Scientist: The target is the YodL-like protein from Bacillus coahuilensis: MWEKVAQKTFFEYELTLYQTEQFGDKKGYQLVHRDTILGSTHDFALEVLYKMLNVQDSIPADYKGRYVSTGDIVQIDEGRKGSTFYRLEVGGWNRINRIHLR

The starting binder is a nanobody: EVQLAESGGGLVEPGGSLRLSCAASGRTSNIIQIGWGRQAPGKQRELVATIYRKGLEVYVDSVKGRFTISRDNAKNTVYLQMNSLKPEDTAVYYCNALEKIGPGKTEVSWGQGTQVTVSS

Modelled complex:
């Protein structure tokens, strides 16, 4: 079967969450959280981060940000593969250009 | 280093249940994610269910509602309760852990696996 193709299916994603000072701002993003998540896809990693920071019992004690909501930006760093940026919008996370991280 | 030892696999009929166990030993205090993956014959290893940090449980869609992951911290053991098993659940199930080993550094550990076969 596919045993001939040795490809990684689990990745250590480094996620960095950015939020503006106030909800609704369009610029002034600041790093509010960074974490590593083992997963197979960006969507899974984003789901873990979103749930962790929107379920009160799961929120780290030192987290100082808001609940994750529309407008927030996540950078997923995959080392030499580079980074991909997502913004939470109505309907989910959408890939965006780094230039929008202002 | 973290060592992971799986048990509880076996042969079961469709609709049946199995409970997998993963005993974690060694340096376990810095585990930030622990869970289960599986690999069916000729397929890539895939995520099944995981516990993240303070106990956040996340499942892949194909097992939601049928599988339950849980943890007994006193025993350093993670369980996977598998109900309503289907032939497509047939795979080797591997325990996995993500450990923080230094600033900005992590390490993934995998167990040797336990076979689950669902067949009539």

Numbering each chain sequentially, how does it sit?

Colleague: Its CDR2 lies across a target strand at Asp35 to Ile37 and a helix bearing Phe44, Val48 and Met52. CDR3 covers target Glu12 and Thr36 to Leu38, CDR1 also meets Leu38, and the framework rests against the target loop around Phe10. These structures and all effects on binding are a model's predictions, not measurements.

Scientist: What does mutating the binder's glycine 104 to arginine do? This CDR3 glycine has no lasting target contact.

Colleague: The predicted effect is positive, and this becomes the current lead. Arg104 forms a salt bridge with target Glu14 and lies against target Arg34. The bridge presumably outweighs the repulsion between the arginines.

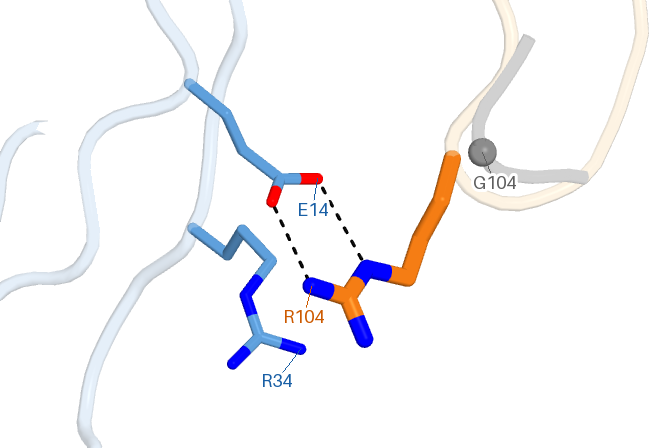
Glycine 104 to arginine, with the old residue gray, the new one orange, and target Glu14 and Arg34 blue. These views use one predicted model apiece and draw its polar contacts as dashes; the discussion ignores those that don't recur across predictions.

Scientist: And leucine 98 to arginine, in CDR3? The leucine touches target Glu12, Thr36, Ile37 and Leu38.

Colleague: That design is far less likely to bind, by the model. No reliable placement emerges, perhaps because a long, charged side chain fits poorly on this partly nonpolar patch.

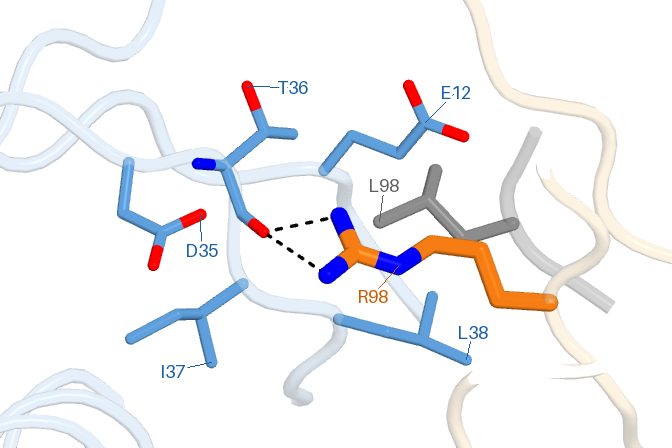
Leucine 98 to arginine, with target Glu12 and Asp35 to Leu38.

Scientist: What about threonine 106 to isoleucine? This CDR3 threonine hydrogen-bonds to target Glu12 and touches Thr36.

Colleague: The predicted effect is strongly negative, and the binder's position becomes uncertain. Isoleucine lacks the hydroxyl for that bond, which may contribute.

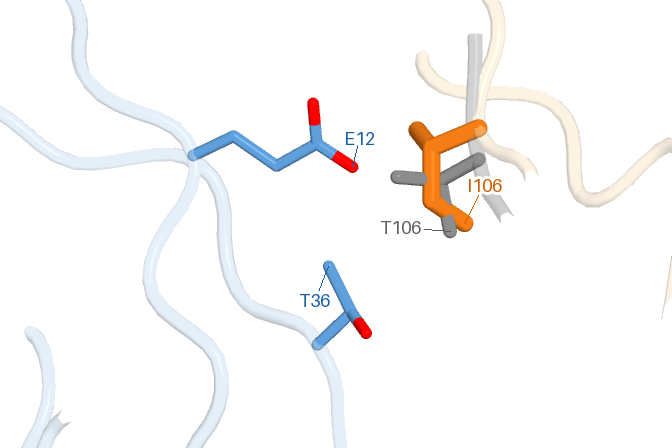
Threonine 106 to isoleucine, with target Glu12 and Thr36.

Scientist: Suppose we combine threonine 50 to valine, tyrosine 52 to valine and valine 108 to proline. In CDR2, Thr50 touches target Phe44, while Tyr52 hydrogen-bonds to target Asp35 and the Thr36 backbone and contacts Ile37, Val48 and Met52. In CDR3, Val108 meets target Glu12 and Leu38.

Colleague: Binding is less likely, by the model. Val50 keeps its contact, but Val52 retains only target Val48, and Pro108 only target Glu12. Losing the tyrosine's bonds may matter, though no mutation is isolated.

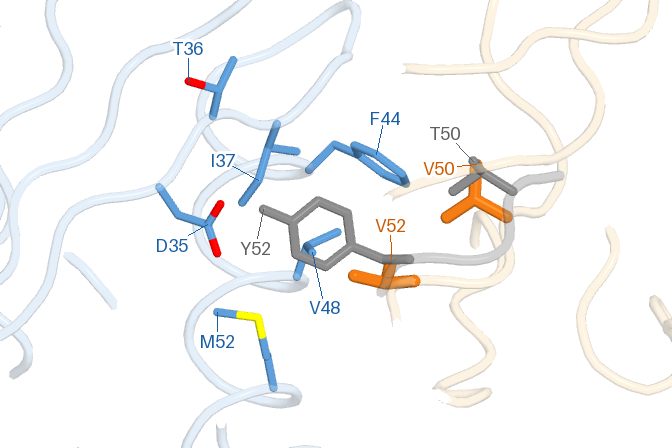
Tyrosine 52 to valine and threonine 50 to valine, with target Asp35, Phe44 and Val48.

Scientist: How about isoleucine 32 to leucine, in CDR1? The isoleucine just grazes target Asp35 and Thr36.

Colleague: It has a large negative predicted effect. Leu32 makes no lasting contact, and binder Tyr52 loses both hydrogen bonds. Ile32 may therefore help position CDR2.

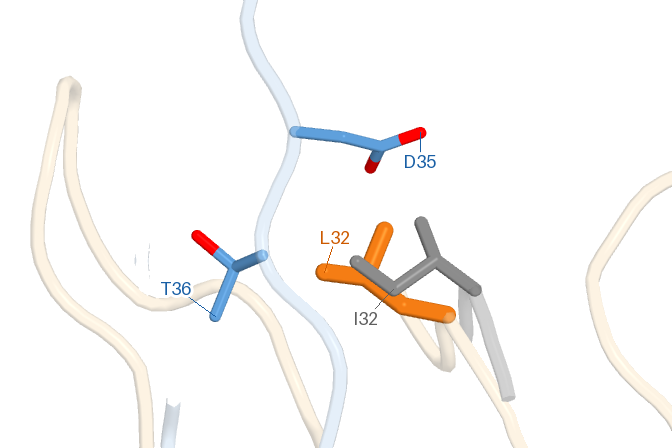
Isoleucine 32 to leucine, with target Asp35 and Thr36.

Scientist: And leucine 56 to asparagine? This CDR2 leucine rests on target Val48, Lys51 and Met52.

Colleague: The predicted effect is negative. Asn56 keeps only Lys51. Binder Glu57 gains a backbone hydrogen bond to that lysine, apparently too little to offset the lost helix contacts.

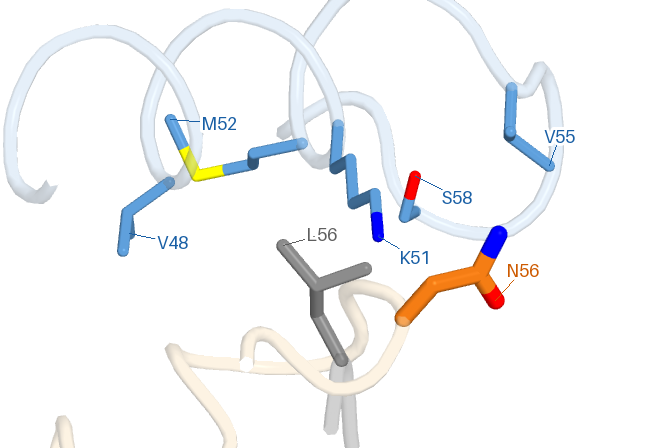
Leucine 56 to asparagine, with target Val48, Lys51 and Met52.

Scientist: What of tyrosine 52 to aspartate, replacing the ring that spans the target's strand and helix?

Colleague: By the model, this is much less likely to bind. Asp52 holds no stable contact, and binder Arg53 loses its salt bridge to target Asp35. The two aspartates probably repel.

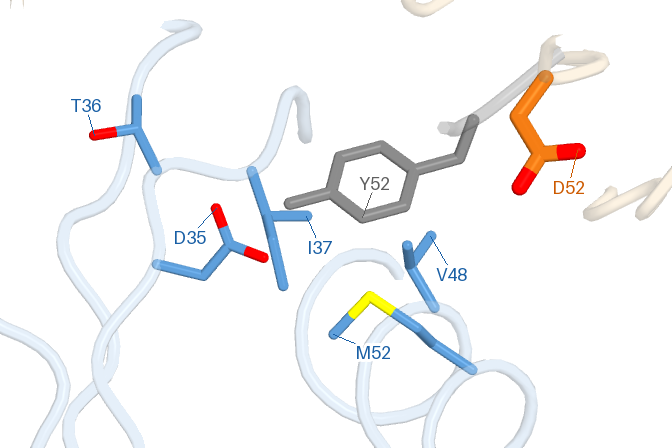
Tyrosine 52 to aspartate, with target Asp35, Ile37 and Val48.

Scientist: Take tyrosine 52 to methionine, asparagine 96 to glycine and threonine 106 to serine together. Tyr52 bonds to target Asp35, CDR3's Asn96 touches target Leu38, and Thr106 bonds to target Glu12.

Colleague: Their predicted effect is negative. The methionine reaches only target Val48, the glycine loses contact, and the serine merely brushes target Glu12 and Thr36. Any of these losses could contribute.

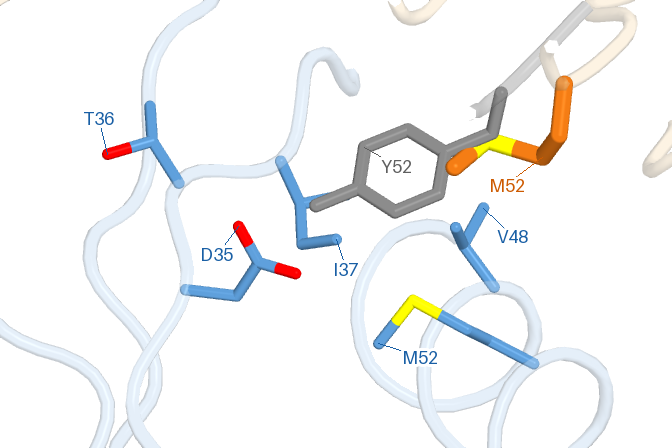
Tyrosine 52 to methionine, with target Asp35, Ile37 and Val48.

Scientist: And arginine 104 to threonine, where the arginine meets target Glu14 and Arg34?

Colleague: The model makes it less likely to bind than the current lead. Thr104 engages neither residue, supporting the idea that the salt bridge helps.

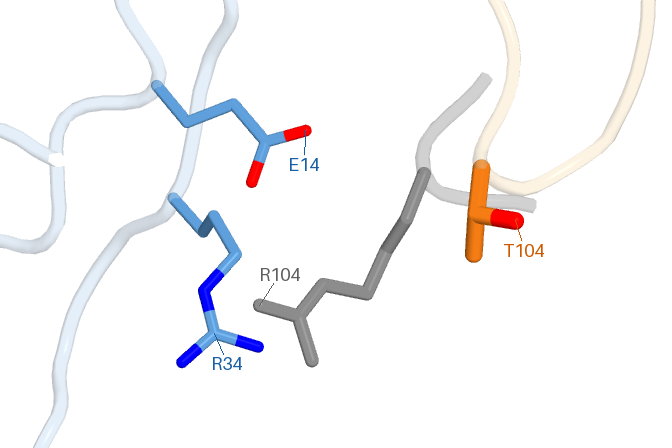
Arginine 104 to threonine, with target Glu14 and Arg34.

Scientist: What about tyrosine 52 to lysine, leucine 56 to phenylalanine and valine 108 to leucine? The originals touch the target's strand and helix, its helix alone, and its Glu12 and Leu38, respectively.

Colleague: The predicted effect is strongly negative. Lys52 keeps the tyrosine's partners and forms a salt bridge with target Asp35. However, Phe56 trades target Val48 and Met52 for Val55, Leu108 loses target Glu12, and binder Leu98 loses target Thr36 and Ile37. Added bulk may shift the fit, but the causes cannot be separated.

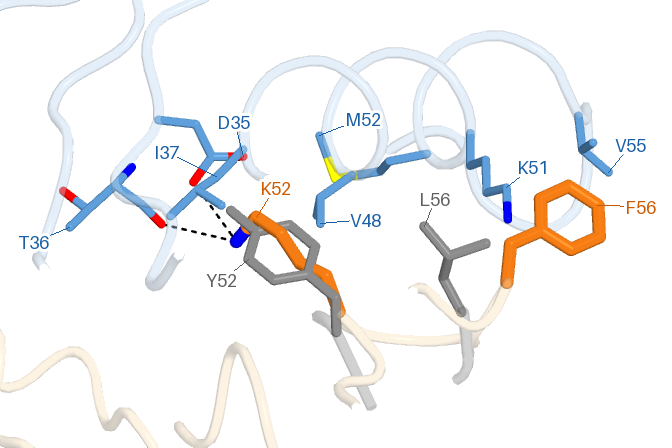
Tyrosine 52 to lysine and leucine 56 to phenylalanine, with target Asp35, Lys51 and Val55.

Scientist: How does leucine 56 to threonine fare, at the contact with target Val48, Lys51 and Met52?

Colleague: It is more likely to bind, by the model, and joins Arg104 in the current lead. Thr56 touches target Lys51 and Met52, and binder Glu57 gains the backbone bond to Lys51. Asparagine allows that bond too, so threonine's advantage may be a compact, branched shape that still reaches Met52.

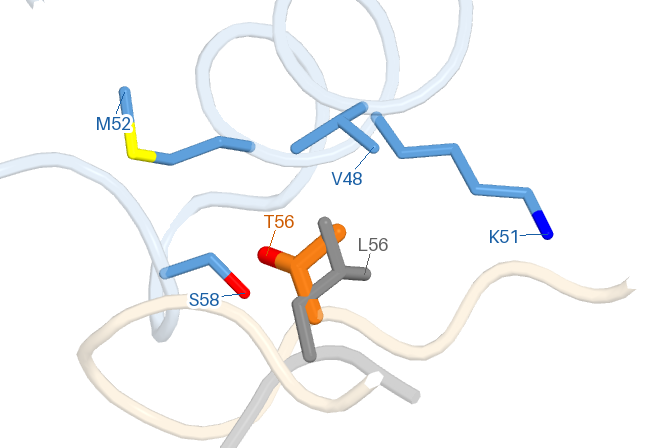
Leucine 56 to threonine, with target Val48, Lys51 and Met52.

Scientist: And tyrosine 52 to histidine? The tyrosine still bonds to target Asp35 and the Thr36 backbone.

Colleague: Here the predicted effect is negative. His52 keeps the Asp35 bond and most contacts but loses Thr36, while binder Lys54 loses its bond to the target Ile59 backbone. Those missing bonds may explain it.

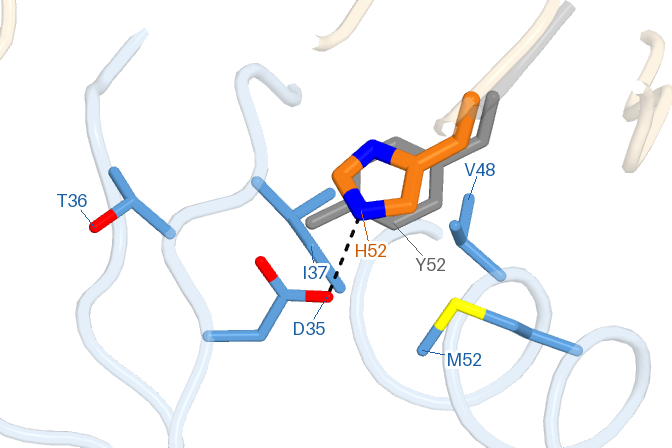
Tyrosine 52 to histidine, with target Asp35, Thr36 and Ile37.

Scientist: What about valine 58 to tyrosine? This CDR2 valine sits against target Phe44, Glu47 and Val48.

Colleague: Binding becomes less likely, by the model. Tyr58 has the same neighbours, but framework Lys64 loses a salt bridge to target Glu47, possibly displaced by the ring.

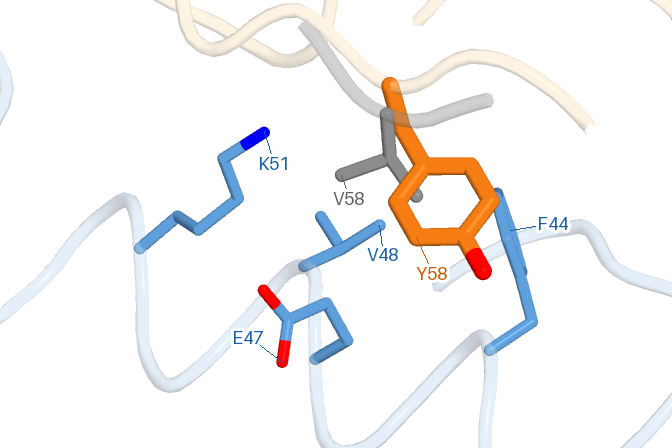
Valine 58 to tyrosine, with target Phe44, Glu47 and Val48.

Scientist: Consider glutamine 33 to isoleucine, arginine 53 to asparagine and glutamate 107 to arginine, one in each CDR. Gln33 hydrogen-bonds to the target Leu38 backbone, Arg53 pairs with target Asp35, and Glu107 grazes target Glu12.

Colleague: The predicted effect is sharply negative, leaving no dependable arrangement to inspect. Isoleucine cannot make that side-chain bond, nor asparagine that salt bridge, but each mutation's share is unknown.

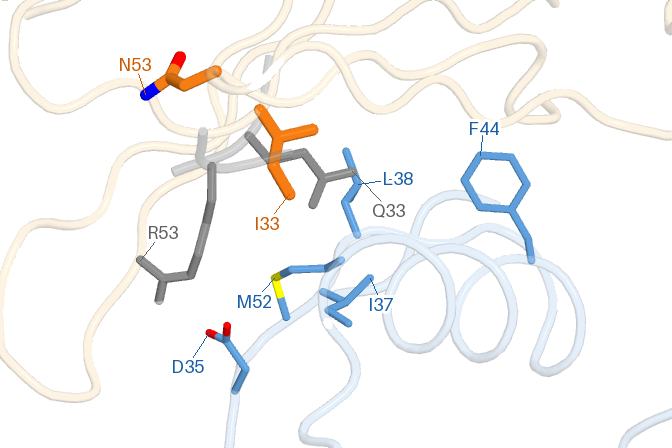
Glutamine 33 to isoleucine and arginine 53 to asparagine, with target Asp35 and Leu38.

Scientist: And tyrosine 52 to histidine, glycine 55 to asparagine and lysine 100 to glutamate? Tyr52 bonds to target Asp35 and Thr36, while Gly55 in CDR2 and Lys100 in CDR3 have no regular target partner.

Colleague: This design is more likely to bind, by the model, so all three enter the current lead. His52 keeps the Asp35 bond, Asn55 hydrogen-bonds to target Ser58, and binder Lys54 switches its bond from the target's Ile59 backbone to that of Asp57. Glu100 has no lasting contact. Since histidine alone is unfavorable, the other changes seem to compensate, plausibly through Asn55, though neither is isolated.

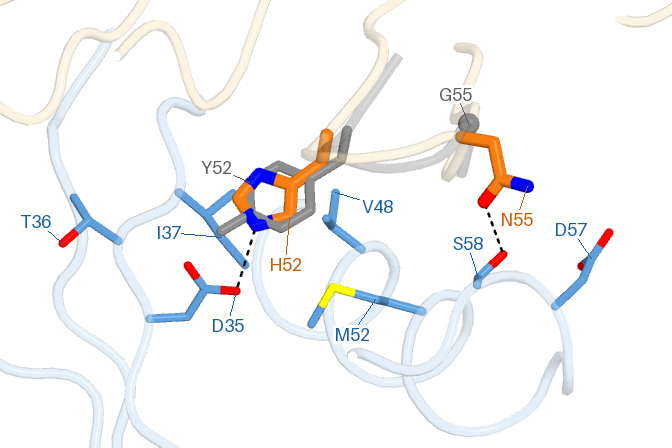
Tyrosine 52 to histidine and glycine 55 to asparagine, with target Asp35, Asp57 and Ser58.

Scientist: What does valine 58 to isoleucine do, against target Phe44, Glu47 and Val48?

Colleague: The predicted effect is about neutral, and the current lead stays. Ile58 adds target Lys51 while binder His52 loses target Met52, perhaps an even trade.

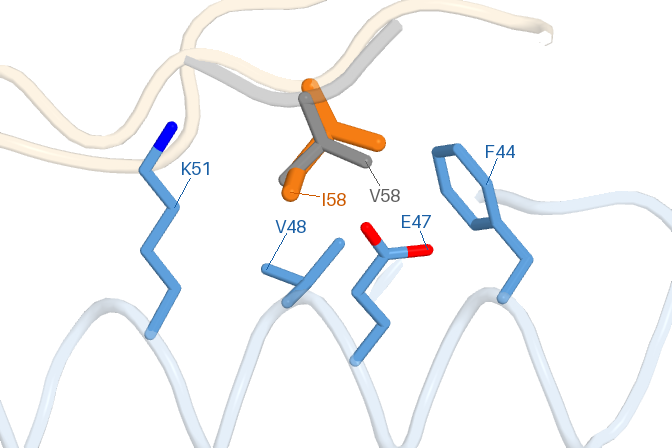
Valine 58 to isoleucine, with target Phe44, Glu47, Val48 and Lys51.

Scientist: And glutamate 107 to asparagine, where the glutamate skims target Glu12?

Colleague: Binding is about as likely, by the model, so Glu107 stays. Asn107 makes the same faint contact, suggesting a peripheral position.

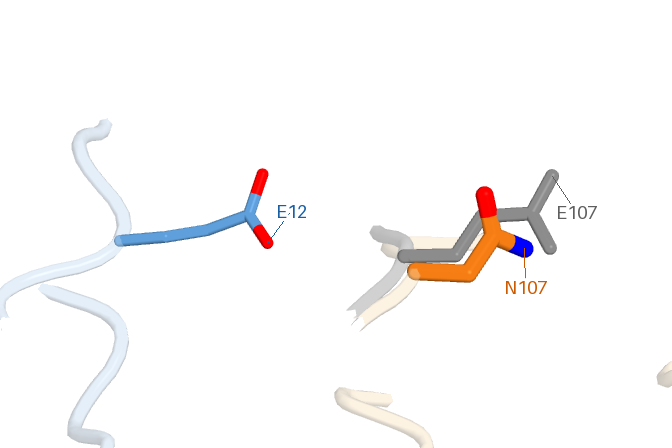
Glutamate 107 to asparagine, with target Glu12.

Scientist: How about leucine 98 to tryptophan, over target Glu12 and Thr36 to Leu38?

Colleague: The model finds it far less likely to bind. Trp98 keeps those partners, but binder His52 sits less closely against target Asp35 and Met52, and binder Thr106 loses target Thr36. The large ring may wedge the surfaces apart.

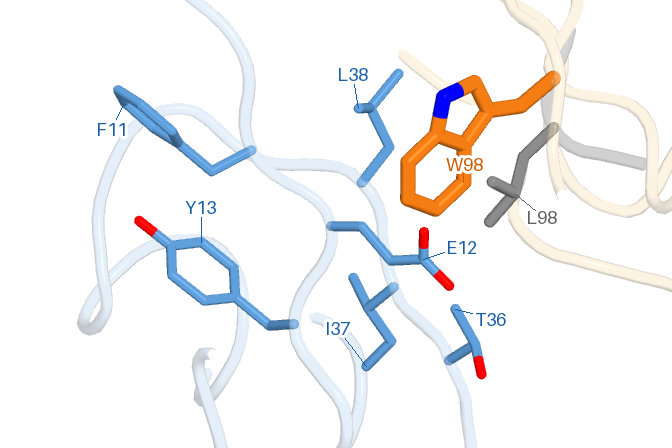
Leucine 98 to tryptophan, with target Glu12 and Thr36 to Leu38.

Scientist: And arginine 53 to asparagine alone? The arginine pairs with target Asp35 and touches Met52.

Colleague: Its predicted effect is negative. Asn53 keeps target Met52 but loses the salt bridge, the likely cause, and binder Lys54 loses its bond to target Asp57.

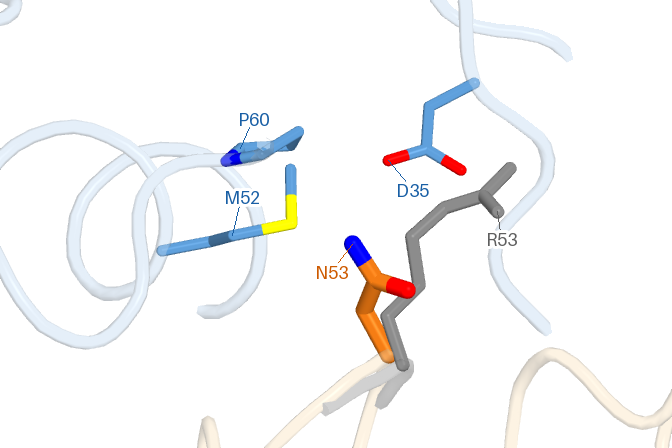
Arginine 53 to asparagine, with target Asp35, Met52 and Pro60.

Scientist: Which design comes out best overall?

Colleague: The one carrying tyrosine 52 to histidine, glycine 55 to asparagine, leucine 56 to threonine, lysine 100 to glutamate and glycine 104 to arginine. By the model, it is far more likely to bind than the start, with a confidently predicted interface.

Its sequence is: EVQLAESGGGLVEPGGSLRLSCAASGRTSNIIQIGWGRQAPGKQRELVATIHRKNTEVYVDSVKGRFTISRDNAKNTVYLQMNSLKPEDTAVYYCNALEEIGPRKTEVSWGQGTQVTVSS

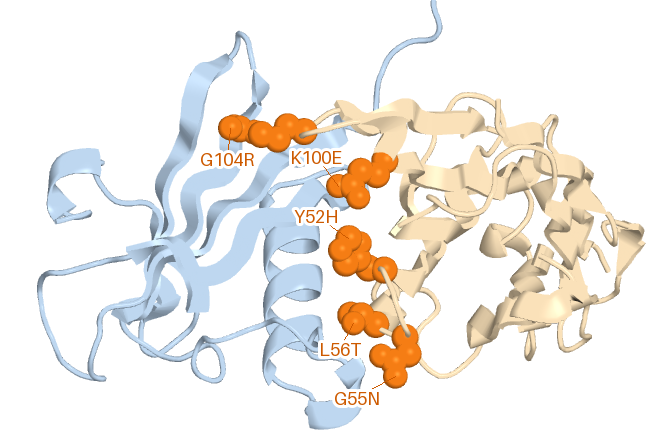
The final complex, with the target pale blue, the binder pale orange, and side chains differing from the start as orange spheres.

Scientist: So what does this target want from a binder?

Colleague: The predictions favor partners for its acidic strand residues: Arg53 and His52 for target Asp35, Arg104 for target Glu14, and Thr106 for target Glu12. Binder position 52 suits a hydrogen-bonding ring, either tyrosine or histidine accompanied by Asn55 and Glu100. Against the target helix, they favor compact, branched residues: threonine at 56 and valine or isoleucine at 58. They also favor keeping binder Leu98 and Ile32, in a fit where Gln33 bonds to target Leu38 and the framework covers target Phe10. They disfavor arginine or tryptophan at 98, tyrosine at 58, asparagine at 53 or 56, isoleucine at 106, and an acid at 52 facing the target's Asp35.